Biochemist: A phenylalanine on one helix of YtxC, a sporulation protein from Clostridium perfringens, meets both helices of our minibinder. Here are the sequences.

Target: NEFIKLLKYFVDIQDCKLEEVNIIVRRNGSYEVKDSKGLDIFKDFINEITDIAEEGIINIEDIIISGLITNAPKKIKIYNEEYCINKEFIQTIKSVFGERVETHSSYNNILKK

Starting binder: SEEIKRLMERVMRLMEELMELMEEKEESEEGDEDLEKKIYNKRFQIVLEIAKIMRLEREERAQ

Folding the sequences together gives this model.
């Protein structure tokens, strides 16, 4: 909780770099990360932290959380959270970003592409 | 743990430095590239330290 307060503080002092981030949990517990247009931005999150993560990495949840706090999105949509194996990951996002987080049961753009 | 406490204190100090840089930016005229670079670097230094804390918390849970 002290660490959560630290993360909230960091996010609060930053300018928003992305308006919306969509986190889609697949049935096997893996994740997709997309912007409001449905474009995959997970590689962008990796690139943002790669120069500084050489000291030790890193599971995928840490990469996603790092990308979220770096970009300070105004809205985070989490889809199919019931498939998530790491429940602490979801709870951390909700705790840090508060009312910015929405939960949804399906992702509208999946079938269009 | 003691290492996590030290890292959190370091992050707090870095955030104070970041806020000072951001205040300096508000007082300066636009286009100060050196100041914007300092702000950019400080932000990523903070993210690095946060990533270290996340790794350590995960490692301590796995014990």
């Amino acid at each position: 909780n002290e660490f959560i307060k630290l993360l909230k503080y960091f996010v609060d002092i930053q300018d928003c770099k992305l308006e919306e981030v969509n986190i889609i949990v697949r049935r096997n517990g893996s994740y997709e990360v997309k912007d409001s247009k449905g474009l995959d931005i997970f590689k962008d999150f990796i690139n943002e932290i790669t120069d500084i993560a050489e000291e030790g990495i890193i599971n995928i949840e840490d990469i996603i959380i790092s990308g979220l706090i770096t970009n300070a999105p105004k809205k985070i949509k989490i889809y199919n959270e019931e498939y998530c194996i790491n429940k602490e990951f979801i709870q951390t996002i909700k705790s840090v970003f508060g009312e910015r987080v929405e939960t949804h049961s399906s992702y509208n753009n999946i079938l269009k592409k | 743990s003691e290492e996590i406490k030290r890292l959190m204190e370091r992050v707090m100090r870095l955030m104070e430095e970041l806020m000072e840089l951001m205040e300096e930016k508000e007082e300066s005229e636009e286009g100060d590239e050196d100041l914007e670079k300092k702000i950019y670097n400080k932000r990523f230094q903070i993210v690095l330290e946060i990533a270290k804390i996340m790794r350590l918390e995960r490692e301590e849970r796995a014990q």

Structural biologist: That is the target's Phe10. All structures and binding effects here come from computation, not measurement.

Biochemist: In the binder, would tyrosine in place of Met22 and Leu48, with leucine in place of Ala51, hurt binding?

Structural biologist: No, it should help, actually. Tyr48 keeps the contact with target Ile52 and adds a hydrogen bond to Glu54, while Leu51 reaches target Ile49, which alanine only grazed. Better filling of this greasy patch may explain the gain. This becomes the parent sequence.

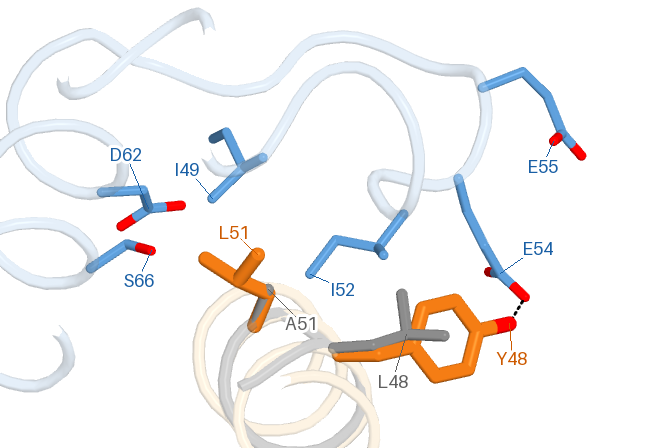
Tyr48 and Leu51 near target Ile49, Ile52 and Glu54, with old side chains gray, new ones orange and target residues blue. The close-ups each come from a single predicted structure, whose polar contacts are dashed; some don't hold up in repeat predictions, and the text doesn't count them.

Biochemist: What happens with lysine in place of Arg10, serine in place of Val47 and valine in place of Ile50?

Structural biologist: Binding likely goes down. Ser47 trades nonpolar contacts with target Phe10 and Ile52 for a hydrogen bond to Ser66, and the shorter Val50 loses target Leu6 and Phe10. The parent stays.

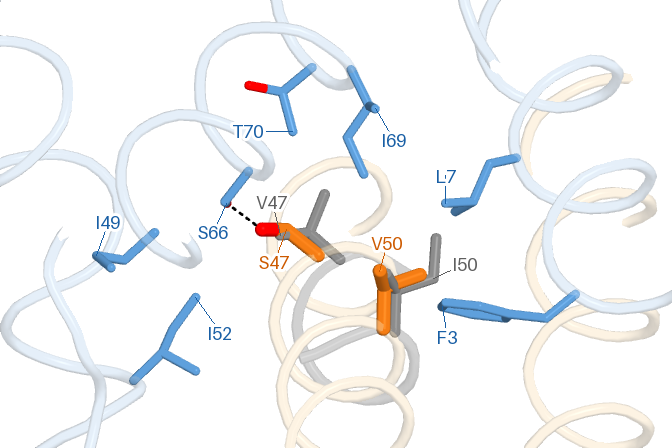
Val50 and Ser47 near target Phe3, Leu7, Ser66 and Ile69.

Biochemist: Does arginine in place of Tyr22, leucine in place of Tyr48 and glutamine in place of Met54 improve or worsen binding?

Structural biologist: Worsens it greatly, by prediction. The binder docks differently, with Leu48 against target Leu7 and Ile69. Polar Gln54 abandons methionine's place among target Phe3, Asp62 and Ile65.

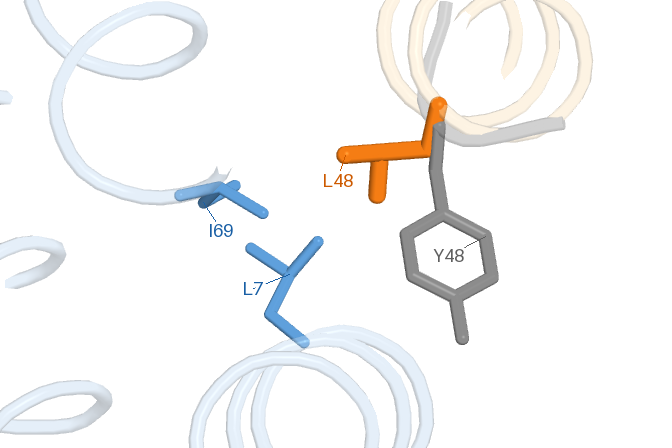
Leucine at 48 near target Leu7 and Ile69, with the old binder laid onto the new pose.

Biochemist: Would glutamine in place of Leu14, arginine in place of Lys37 and serine in place of Val47 hurt?

Structural biologist: Yes, it's predicted to hurt. Only position 47 touches the target steadily, and its new hydrogen bond to Thr70 may not repay losing Phe10 and Ile52.

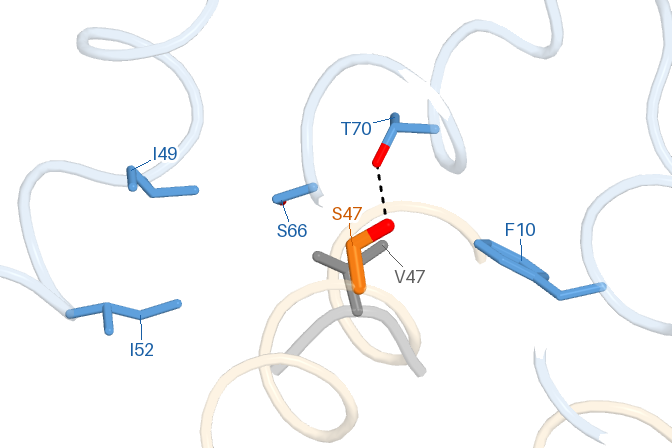
Serine at 47 near target Phe10, Ile52 and Thr70.

Biochemist: What happens with proline in place of Gly31, aspartate in place of Tyr40 and isoleucine in place of Arg43?

Structural biologist: Binding likely goes up. Arg43 made hydrogen bonds but sat near the target's positive Lys17. Now Asp40 forms a salt bridge with that lysine and a hydrogen bond to Gln14, while Ile43 rests on target Phe10. Matching the charge plausibly helps. The pose shifts, bringing binder Phe44 against target Ile49, Ile63 and Ser66. This is the new parent sequence.

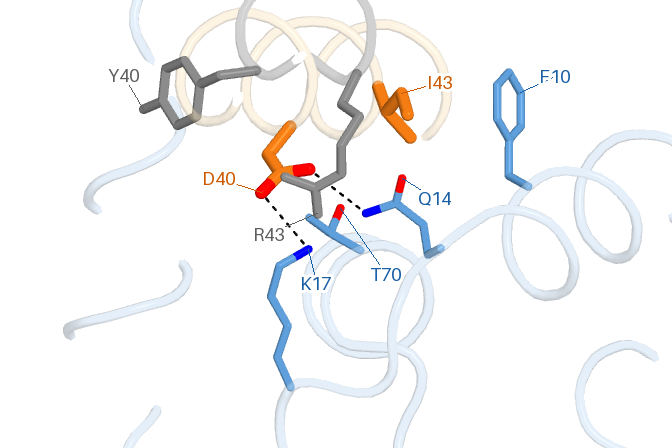
Ile43 and Asp40 near target Phe10, Gln14 and Lys17.

Biochemist: Does leucine in place of Val47, valine in place of Leu51 and tyrosine in place of Glu57 improve or worsen binding?

Structural biologist: Worsens it sharply, in the model. Leu47 loses target Leu7, which Val51 picks up, and Tyr57 finds no partner. Asp40 loses its bond to target Gln14, perhaps because the larger leucine props the helix away.

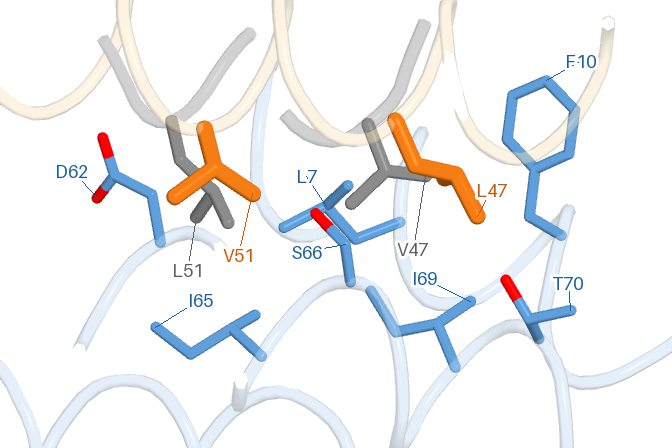
Leu47 and Val51 near target Leu7, Phe10 and Ile65.

Biochemist: Would histidine in place of Asp40, valine in place of Ile43 and tyrosine in place of Glu49 hurt?

Structural biologist: No, likely no real effect. His40 replaces the salt bridge to target Lys17 with a hydrogen bond, Val43 keeps target Phe10, and Tyr49 removes a like charge near target Glu55. Gains and losses may cancel, and the parent stays.

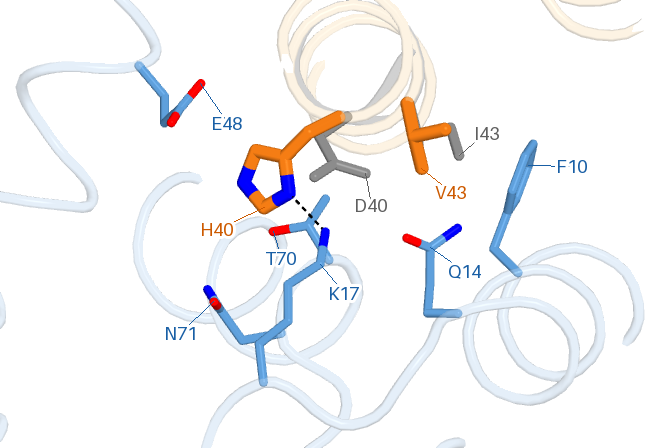
His40 and Val43 near target Phe10, Lys17 and Thr70.

Biochemist: What happens with leucine in place of Arg10, serine in place of Val47 and alanine in place of Glu60?

Structural biologist: Binding likely goes up, though the contacts don't explain it well. Leu10 loses a salt bridge to target Glu55, Ala60 touches nothing, and Ser47 keeps only target Ser66. Elsewhere, Tyr22 gains target Ile13 and Leu51 gains Leu7. Serine accompanied losses in the earlier pose, so context may matter. This design becomes the parent sequence.

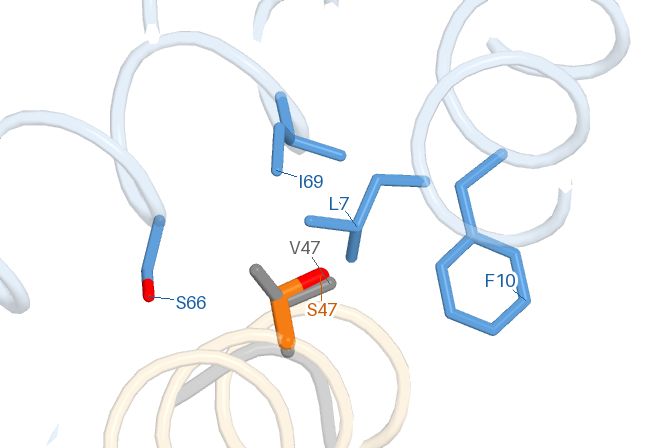
Serine at 47 near target Leu7, Phe10, Ser66 and Ile69.

Biochemist: Does tryptophan in place of Tyr22, with leucine in place of Tyr48 and Arg58, improve or worsen binding?

Structural biologist: It likely worsens it. Positions 22 and 58 keep their partners, but Leu48 loses target Ile52 and the hydrogen bond to the Asn59 backbone. Tyrosine's reach and hydroxyl seem to matter.

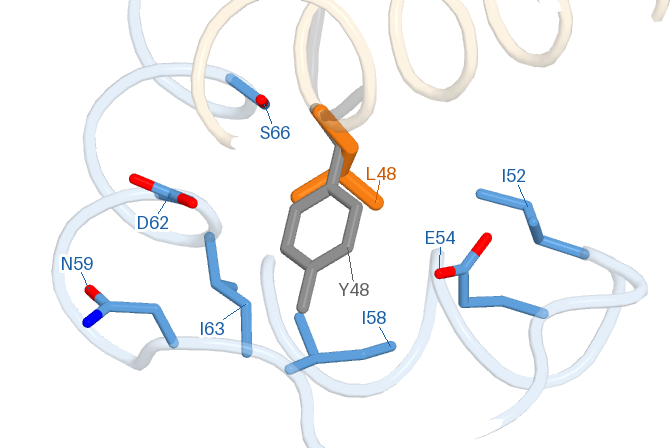
Leucine at 48 near target Ile52, Asn59, Asp62 and Ile63.

Biochemist: Would tyrosine in place of Phe44, phenylalanine in place of Leu51 and proline in place of Glu57 hurt?

Structural biologist: Yes, it's predicted to hurt. Phe44 nestled among target Glu48, Ile49, Ile63, Ser66 and Gly67, whereas Tyr44 meets only Thr70 in a shifted pose. Phe51 loses target Leu7 and Ile65, and proline may strain the helix.

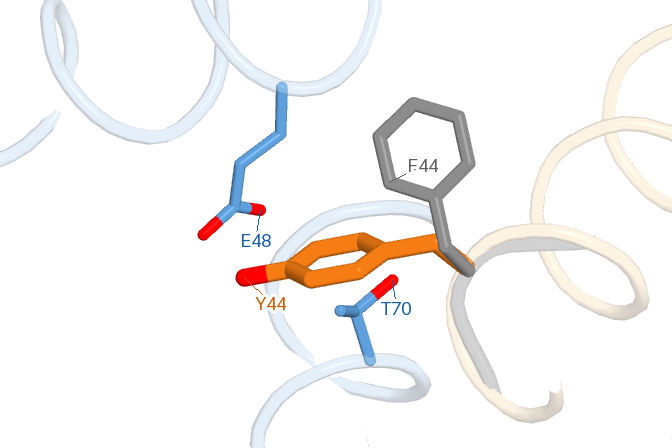
Tyrosine at 44 near target Glu48 and Thr70, with the old binder laid onto the new pose.

Biochemist: What happens with serine in place of Leu18 and tyrosine in place of Leu51 and Arg55?

Structural biologist: Binding likely goes down. Tyr51 gains a hydrogen bond to target Glu88 but leaves Leu7. Ser18 only brushes target Phe10, and Tyr55 forfeits arginine's salt bridge to target Asp62.

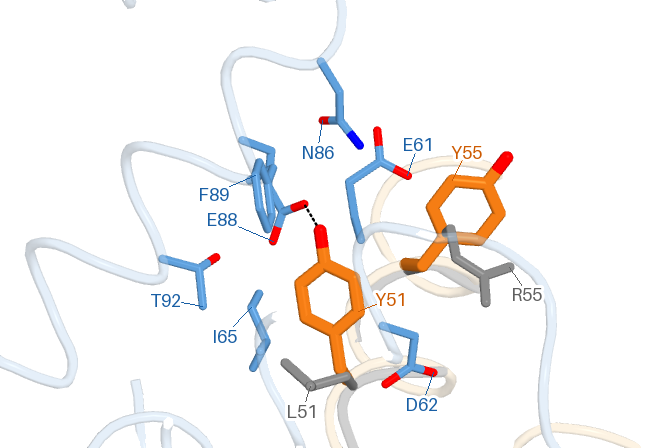
Tyr51 and Tyr55 near target Asp62, Ile65 and Glu88.

Biochemist: Does isoleucine in place of Tyr22, glutamine in place of Ile43 and leucine in place of Ser47 improve or worsen binding?

Structural biologist: Worsens it greatly, by prediction. Ile22 loses target Ile13. Leu47 gains target Phe10 and Ile69, and Gln43 bonds to Gln14, but Asp40 lets go of that glutamine and Phe44 loses target Ile63. Bulk at 47 may disturb its neighbors.

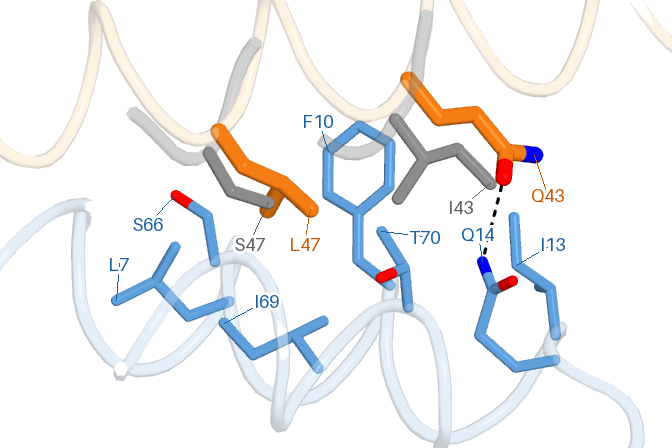
Leu47 and Gln43 near target Phe10, Gln14 and Ile69.

Biochemist: Would glutamate in place of Ile43, tyrosine in place of Phe44 and leucine in place of Tyr48 hurt?

Structural biologist: Yes, it should hurt. Glu43 pairs with target Lys17, but Asp40 loses that salt bridge. The pose shifts, Tyr44 leaves phenylalanine's niche to bond with target Asp51, and Leu48 retains only Ile52.

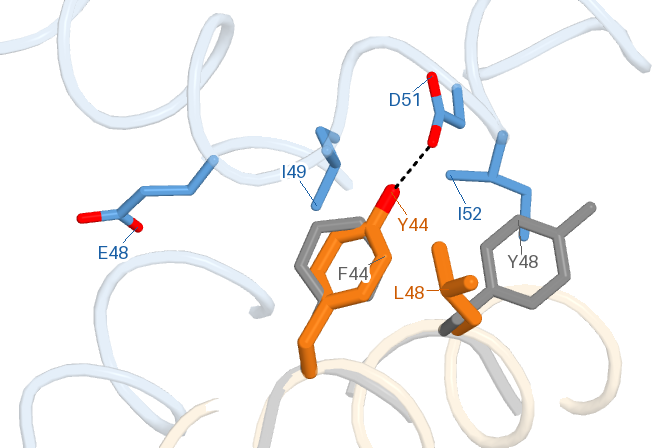
Tyr44 and Leu48 near target Asp51 and Ile52, with the old binder laid onto the new pose.

Biochemist: What happens with phenylalanine in place of Leu18 and tyrosine in place of Phe44 and Arg55?

Structural biologist: Binding likely drops steeply. The pose shifts, Phe18 moves from target Phe10 to Ile13, and the salt bridge to target Asp62 disappears. Tyr44 keeps only target Glu48, suggesting the niche cannot accommodate a hydroxyl.

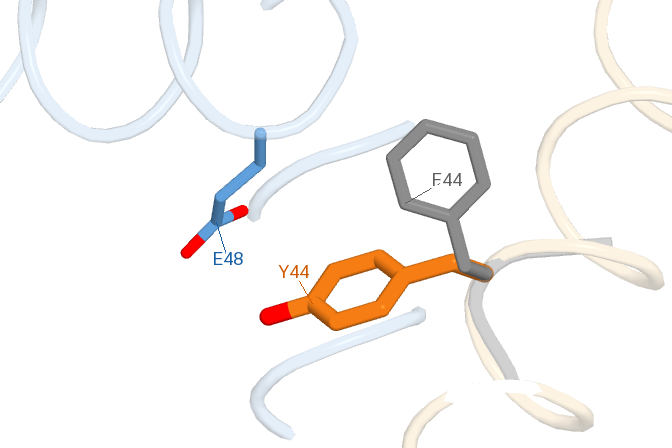
Tyrosine at 44 beside target Glu48, with the old binder laid onto the new pose.

Biochemist: Does tryptophan in place of Tyr22, with glutamate in place of Asp40 and Tyr48, improve or worsen binding?

Structural biologist: Worsens it greatly, in the model. As the binder shifts, Trp22 trades target Ile13 for Asp15, and Glu40 loses all of aspartate's contacts despite sharing its charge. Glu48 lands near target Asp51, where repulsion is plausible.

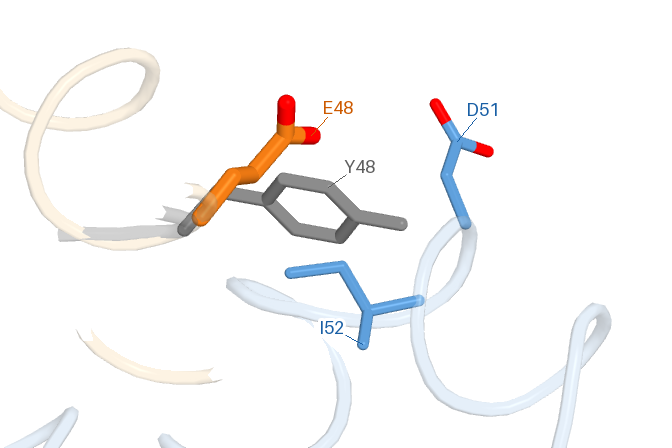
Glutamate at 48 near target Asp51 and Ile52, with the old binder laid onto the new pose.

Biochemist: Would histidine in place of Tyr22, glutamine in place of Phe44 and leucine in place of Ser47 hurt?

Structural biologist: Yes, it's predicted to hurt. His22 and Gln44 merely skim the target. Leu47 reaches target Phe10 and Ile69, but the pose shifts and Asp40 loses both polar links.

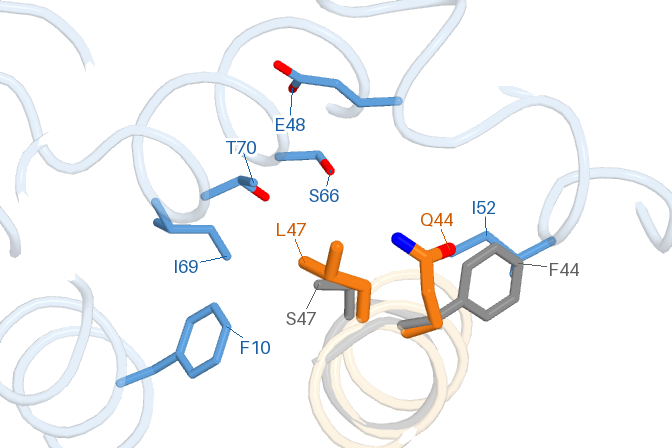
Gln44 and Leu47 near target Phe10, Glu48 and Ile69, with the old binder laid onto the new pose.

Biochemist: What happens with leucine in place of Ile43, methionine in place of Ile53 and aspartate in place of Glu57?

Structural biologist: Binding likely goes down. Leu43 still meets target Phe10 and Gln14, and Met53 still meets Phe3. Binder Leu18 slips off Phe10, but the contacts offer little other explanation.

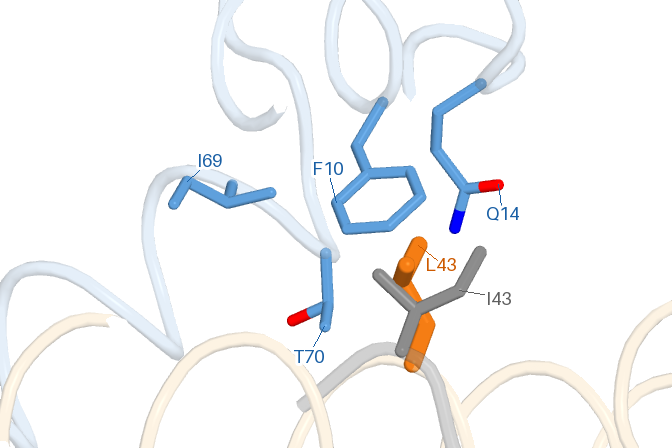
Leucine at 43 near target Phe10 and Gln14.

Biochemist: Does histidine in place of Ile43, leucine in place of Ser47 and asparagine in place of Arg58 improve or worsen binding?

Structural biologist: Worsens it sharply, by prediction. His43 hardly reaches target Phe10, and Asn58 trades target Glu88 for Asp62. With leucine at 47, Asp40 again loses target Gln14, and Phe44 loses Ile63.

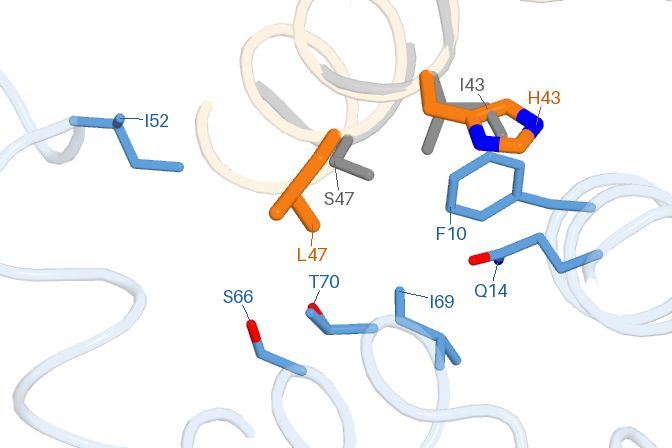
Leu47 and His43 near target Phe10, Ile52 and Ile69, with the old binder laid onto the new pose.

Biochemist: Would tyrosine in place of Met15, asparagine in place of Phe44 and histidine in place of Arg58 hurt?

Structural biologist: Yes, it should hurt. Tyr15 adds a hydrogen bond to the target's Leu6 backbone, but His58 loses target Glu88, and small, polar Asn44 vacates the niche. The pose shifts, as with every replacement of Phe44.

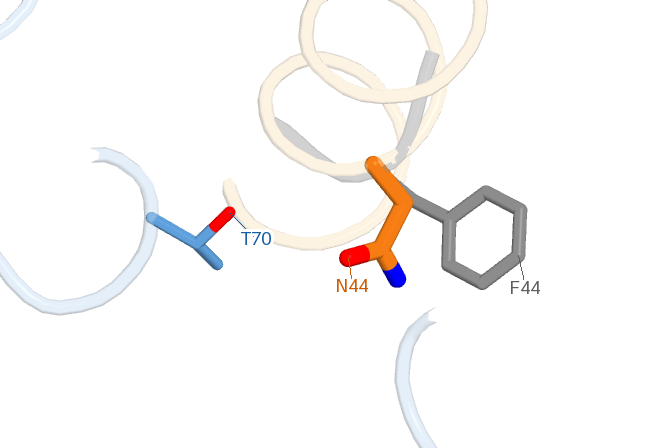
Asparagine at 44 near target Thr70, with the old binder laid onto the new pose.

Biochemist: Which design comes out best?

Structural biologist: The parent sequence that introduced Leu10, Ser47 and Ala60, also carrying Tyr22, Pro31, Asp40, Ile43, Tyr48 and Leu51. It is predicted to bind far better than the start, with a confidently modelled interface.

Final binder: SEEIKRLMELVMRLMEELMELYEEKEESEEPDEDLEKKIDNKIFQISYEILKIMRLEREARAQ

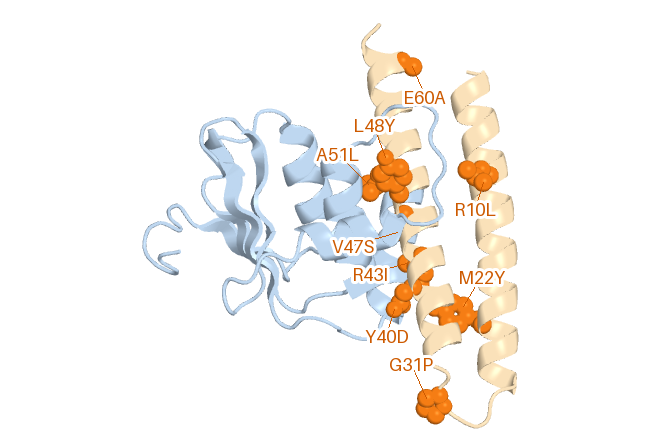
The final complex, with the target pale blue, the binder pale orange and side chains that differ from the start as orange spheres.

Biochemist: So what does this target want?

Structural biologist: Substitutions came in groups, so individual roles are inferred. The predictions favor phenylalanine at binder position 44, against target Ile49 and Ile63, and tyrosine at 48, spanning target Ile52 to the Asn59 backbone. Binder Met15, Leu18, Ile43 and Ile46 provide nonpolar cover for target Phe10, while Ile50, Leu51, Ile53 and Met54 cover the patch around target Phe3 and Leu7.

At the edges, they favor binder Asp40 facing target Lys17, Arg55 facing Asp62 and Tyr22 against Ile13. Position 47 seems best kept small. They disfavor leucine there, even an added hydroxyl at 44, aromatic rings at 51, and leucine or glutamate at 48.